# Reading a minibinder interface through its mutations

The target is a ricin B lectin domain-containing protein from Enterobacterales, and the binder has 93 residues. Every structure and outcome here is a computed prediction, untested by experiment.

Target sequence: MIGILKYAADKTLALGVSDQIKDAKAVLLRADSSLDKILWDLNTSTGVISLAASDGNLALAIKNKAIASGTDIVLQVTNQNEPTQKWDFASKPGFILSQANKSYVIDDDTRGGAGTRVQLYEFNGSIAQQWKFVPLDRISALASE

Starting design: MKEAIREAKEVVKELIRQLEARPKKAGEVKAKVSEEAGEVVARLIRAYAKNHPGLEAFMTIEYKDGYAIIKARPSGIHFLRLILEDLEEMEKQ

The binder rests on the target through helices 2 and 3 and the intervening loops. Its His52, Phe58 and Phe79 cover a largely nonpolar patch around target Leu35, Leu39 and Leu136. Binder residues 73 to 75 gather around target Asp55, binder Glu85 and Asp86 meet target Arg138, and binder Tyr48 and Asn51 lie against target Ile139. This design is the first running best.

## 1. p.Pro53Tyr

p.Pro53Tyr on the binder sends predicted binding far below the running best. The loop proline's backbone hydrogen-bonds to that of target Leu35, whereas the tyrosine design cannot be placed reliably. Proline's rigidity may hold the loop ready for that bond.

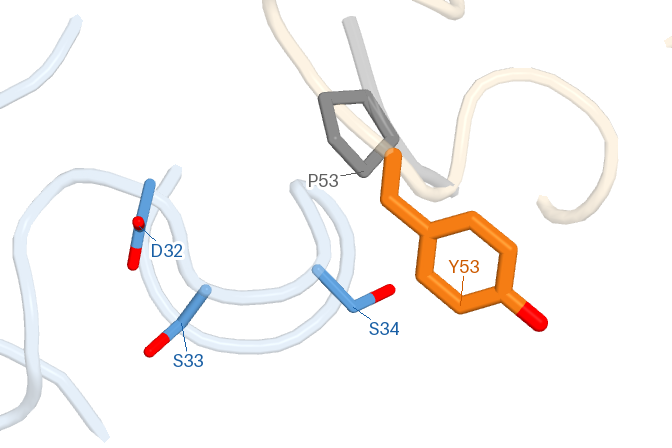
p.Pro53Tyr near target Asp32, Ser33 and Ser34, with the old side chain gray, the new one orange and target residues blue. The close-ups each come from a single predicted structure, whose polar contacts are dashed; the description keeps to bonds found in a majority of the models.

## 2. p.Phe79Ile

With p.Phe79Ile, modelled binding comes out weaker than for the running best. Phe79, on helix 3, nestles against target Leu35, Leu39 and Leu136; with isoleucine, the docking becomes uncertain. A smaller, branched side chain probably cannot span this patch.

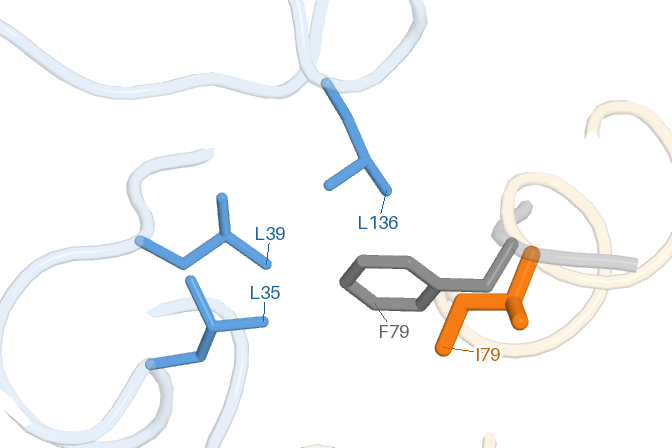
p.Phe79Ile with target Leu35, Leu39 and Leu136.

## 3. p.Arg73Lys and p.His78Asp

With p.Arg73Lys and p.His78Asp applied, binding is predicted to be reduced. Lys73 keeps the loop's hydrogen bond to the target Ala53 backbone but loses arginine's salt bridge to target Asp55. On helix 3, Asp78 only grazes target Ile2, where histidine packed. Binder Tyr48 and Ser75 also lose hydrogen bonds. This design alone cannot apportion the blame.

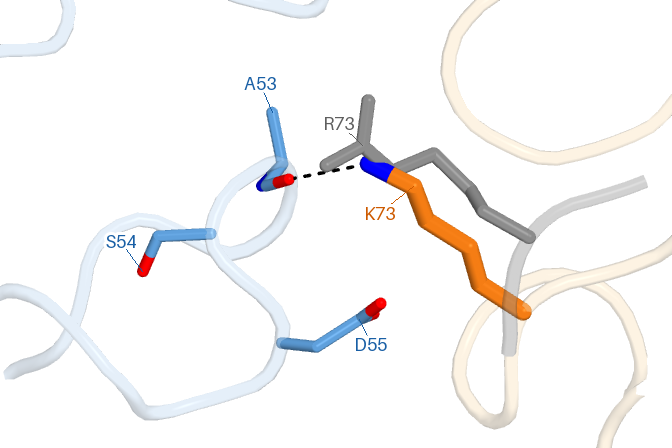
p.Arg73Lys with target Ala53, Ser54 and Asp55.

## 4. p.Leu44Met and p.Leu82Gln

In terms of computed binding, p.Leu44Met with p.Leu82Gln is neither a gain nor a loss, and the starting design stays. Met44, on helix 2, newly brushes target Ile139 and Ala141. On helix 3, Gln82 retains leucine's contact with target Leu136, hydrogen-bonds to its backbone, and trades target Asp137 for Arg138. Losses at binder Tyr48, Phe58 and Arg73 may offset these gains.

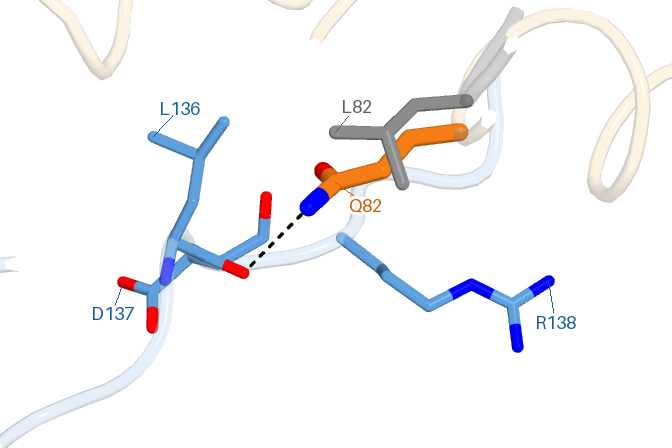
p.Leu82Gln with target Leu136, Asp137 and Arg138.

## 5. p.Phe79Val

Note that p.Phe79Val weakens predicted affinity. The ring that met the target's leucines is gone, and no dependable binding position emerges. As with isoleucine, being nonpolar seems insufficient without the reach.

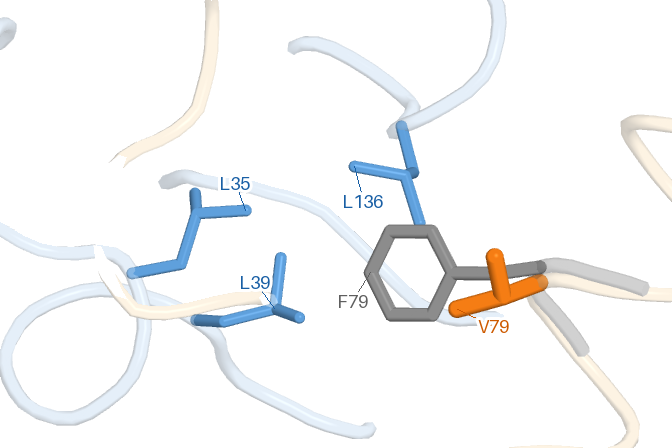
p.Phe79Val with target Leu35, Leu39 and Leu136.

## 6. p.His52Thr and p.Glu89Tyr

p.His52Thr and p.Glu89Tyr on the binder bring expected binding down. Loop residue His52 lay against target Leu35 and Leu136, while Glu89, on helix 3, skimmed target Arg138. The new complex is too uncertain for its contacts to explain the loss.

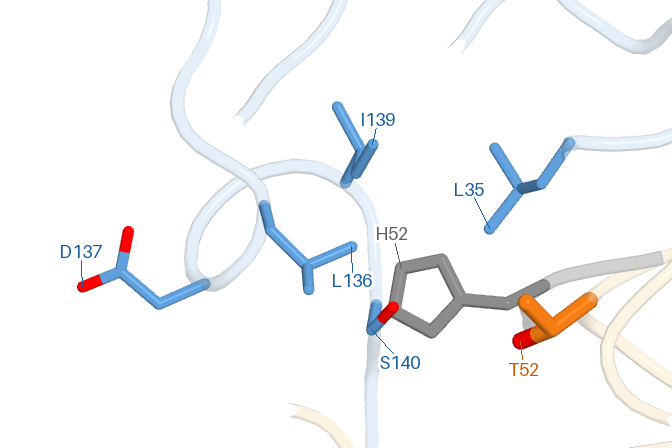
p.His52Thr with target Leu35, Leu136, Asp137, Ile139 and Ser140.

## 7. p.Glu89Tyr

With p.Glu89Tyr alone, predicted binding comes out weaker. Tyrosine gives up the light contact with target Arg138 and finds no lasting partner. The binder shifts, its Tyr48 moving from target Ile139 to Ser140. A negative charge near the arginine may help position helix 3.

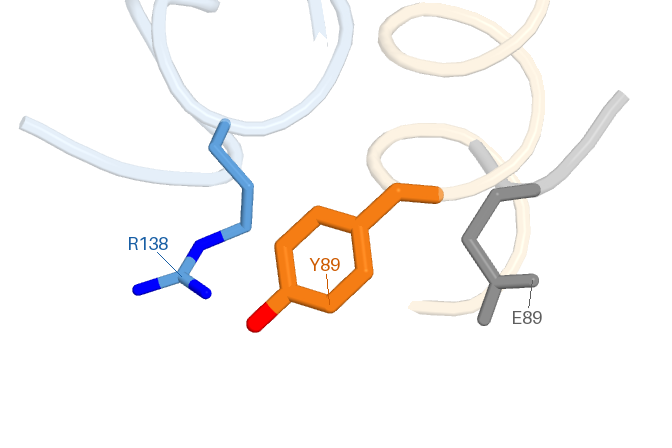
p.Glu89Tyr with target Arg138.

## 8. p.Leu55Phe

With p.Leu55Phe applied, binding is expected to be enhanced. The loop leucine had no persistent target contact; phenylalanine just reaches target Leu35, and binder Ser75 settles against target Asp55. So faint a touch explains little, though the ring may steady the loop. The mutation is carried forward.

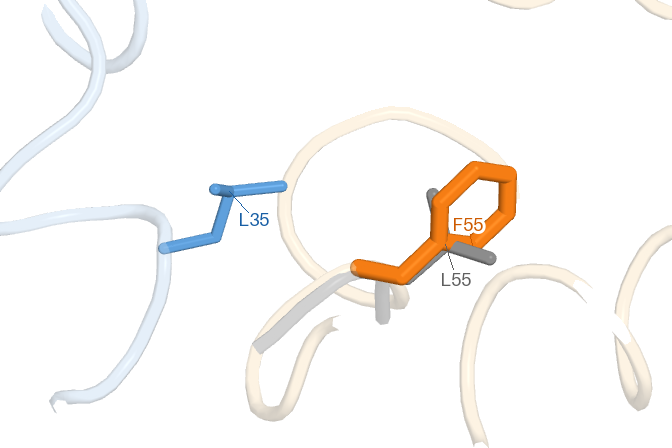
p.Leu55Phe with target Leu35.

## 9. p.Ala26Pro and p.Arg73Lys

In terms of modelled binding, p.Ala26Pro with p.Arg73Lys improves on the running best, and both are kept. Binder position 26 makes no stable target contact either way, though proline may stiffen its loop. Lys73 again keeps the backbone hydrogen bond and forfeits the salt bridge, this time adding packing against target Ala53. Neither mutation earns sole credit, but lysine's acceptance here casts suspicion on p.His78Asp in design 3.

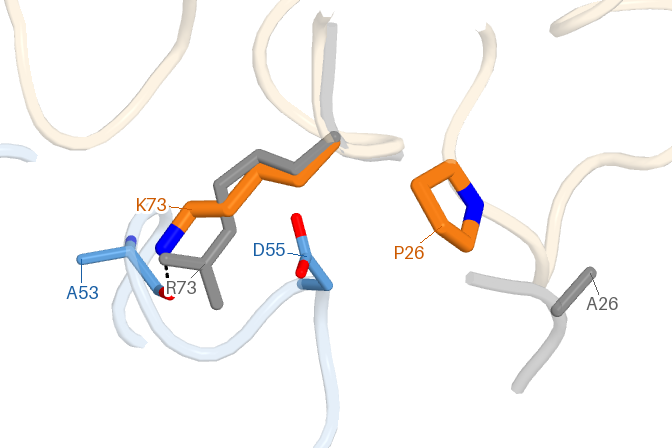
p.Arg73Lys and p.Ala26Pro, with target Ala53 and Asp55.

## 10. p.His52Met and p.Phe58Trp

Note that p.His52Met with p.Phe58Trp weakens computed affinity. Met52 adds target Ile139 and Ser140 to histidine's Leu35 contact, and loop residue Trp58 keeps phenylalanine's partners. However, binder Leu82 and Glu85 lose their packing against target Arg138. Either replacement might nudge helix 3 aside.

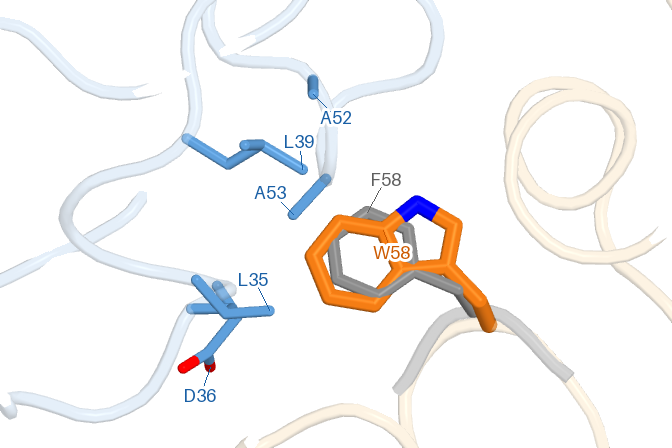
p.Phe58Trp with target Leu35, Asp36, Leu39, Ala52 and Ala53.

## 11. p.Asp86Glu

p.Asp86Glu on the binder takes predicted binding down. Asp86, on helix 3, forms a salt bridge with target Arg138; glutamate instead grazes target Leu142 and Ala143. Binder Leu82 and Glu85 lose the arginine too. Since the charge is unchanged, length appears to matter.

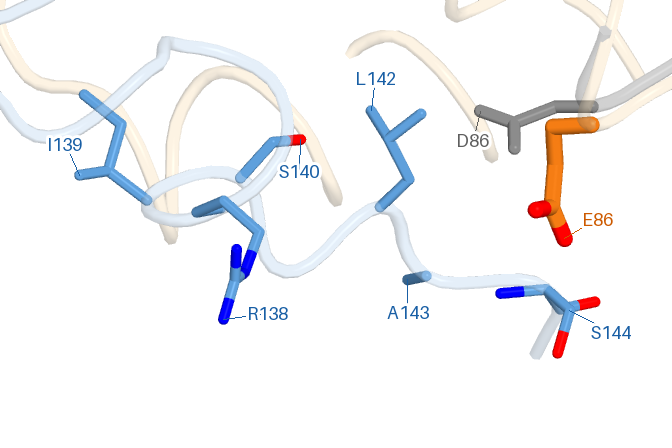
p.Asp86Glu with target residues including Arg138, Leu142 and Ala143.

## 12. p.Leu82Asp

With p.Leu82Asp, computed binding comes out far weaker. Leucine lies along target Leu136, Asp137 and Arg138, while aspartate hardly reaches the first two. A short, charged group probably suits neither the target's leucine nor its aspartate. The longer, neutral glutamine of design 4 seemed tolerable.

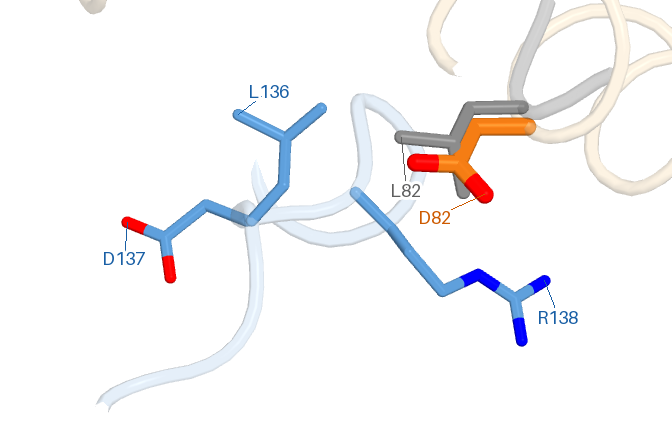
p.Leu82Asp with target Leu136, Asp137 and Arg138.

## 13. p.Asp86Met

With p.Asp86Met applied, modelled binding is reduced. Methionine cannot replace the salt bridge and holds no consistent target contact. Binder Leu82 and Glu85 again let go of target Arg138, suggesting that aspartate positions it for them.

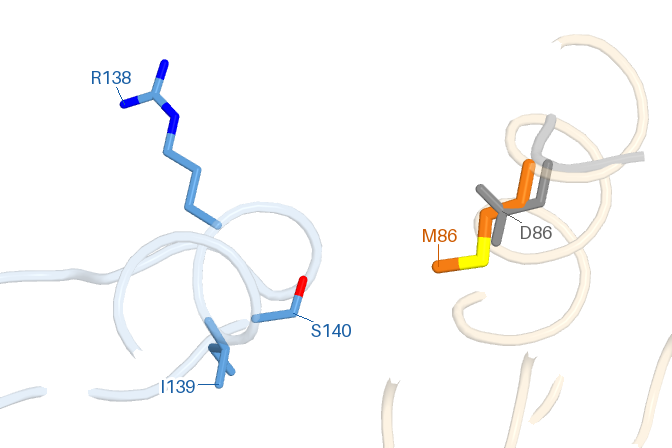
p.Asp86Met with target Arg138, Ile139 and Ser140.

## 14. p.His52Leu

In terms of predicted binding, p.His52Leu is an improvement and joins the running best. Both side chains rest against target Leu35, so the contacts alone do not explain the gain. Leucine may simply match this nonpolar neighbor better than polar histidine does.

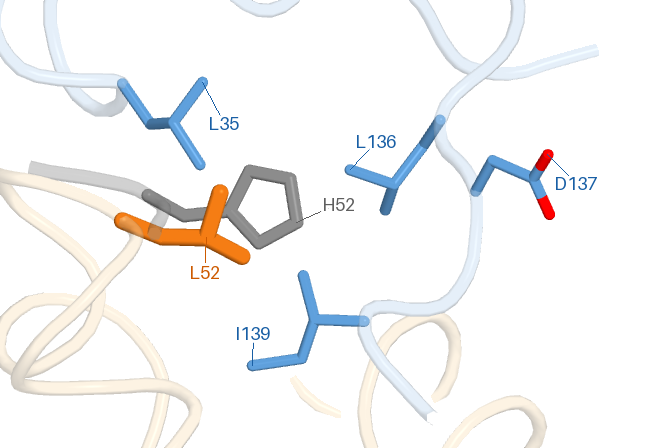
p.His52Leu with target Leu35, Leu136, Asp137 and Ile139.

## 15. p.Lys73Leu

Note that p.Lys73Leu greatly weakens expected affinity. Leucine still touches target Ala53 but loses the hydrogen bond to its backbone and the contact with target Asp55. This site seems to need a long, positive hydrogen-bond donor, as lysine and arginine both are.

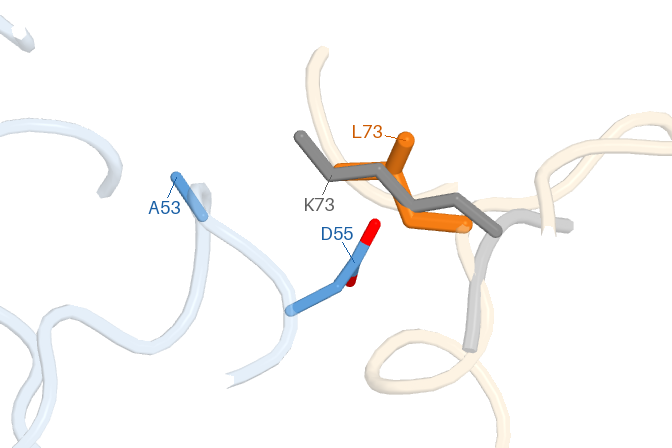
p.Lys73Leu with target Ala53 and Asp55.

## 16. p.Pro74Asn

p.Pro74Asn on the binder drives modelled binding sharply down. Asparagine keeps proline's contact with target Asp55 and even adds a backbone hydrogen bond, while binder Lys73 loses packing against target Ala53. These changes hardly explain so large a drop; proline may shape the start of helix 3.

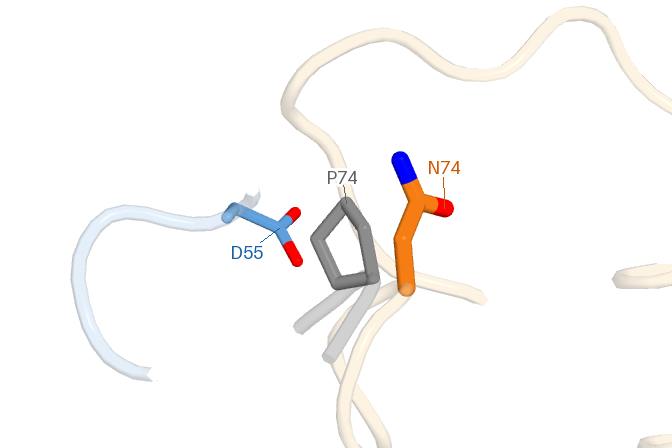
p.Pro74Asn with target Asp55.

## 17. p.Phe79Lys

With p.Phe79Lys, predicted binding comes out far weaker. No trustworthy arrangement replaces the ring's fit against the target's leucines. Burying a charge there would be costly, plausibly explaining why lysine fares worse than the smaller nonpolar residues.

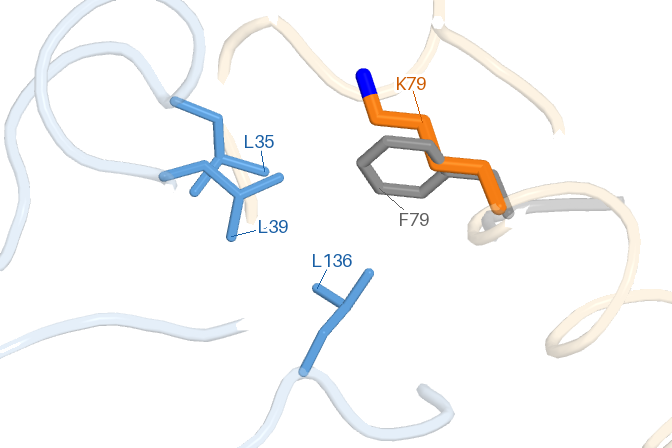
p.Phe79Lys overlaid on the earlier design's pose, with target Leu35, Leu39 and Leu136.

## What this target wants

The overall best is design 14, carrying p.Ala26Pro, p.His52Leu, p.Leu55Phe and p.Arg73Lys. It is predicted to bind far better than the start, with a confidently modelled interface.

Final design: MKEAIREAKEVVKELIRQLEARPKKPGEVKAKVSEEAGEVVARLIRAYAKNLPGFEAFMTIEYKDGYAIIKAKPSGIHFLRLILEDLEEMEKQ

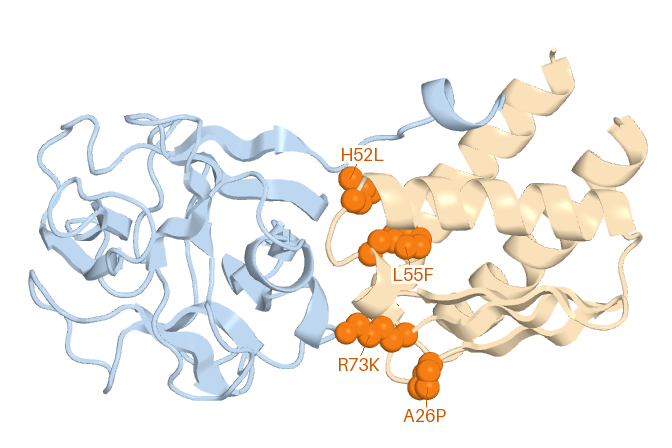
The final complex, with the target pale blue, the binder pale orange and the changed side chains as orange spheres.

The predictions favor nonpolar cover around target Leu35: a large ring at binder position 79, leucine at 52 and phenylalanine at 55. Binder Phe58 also packs broadly here, though it is never varied alone. Beside target Ala53 and Asp55, they favor a positive donor at binder position 73, with Ser75 adding hydrogen bonds. Around target Arg138, they favor a short acid at binder position 86, supported by Glu85, Glu89 and an uncharged residue such as leucine at 82.

On the binder, they argue against shrinking or charging position 79, placing aspartate at 82, making 73 nonpolar, lengthening 86, or replacing Pro53 or Pro74.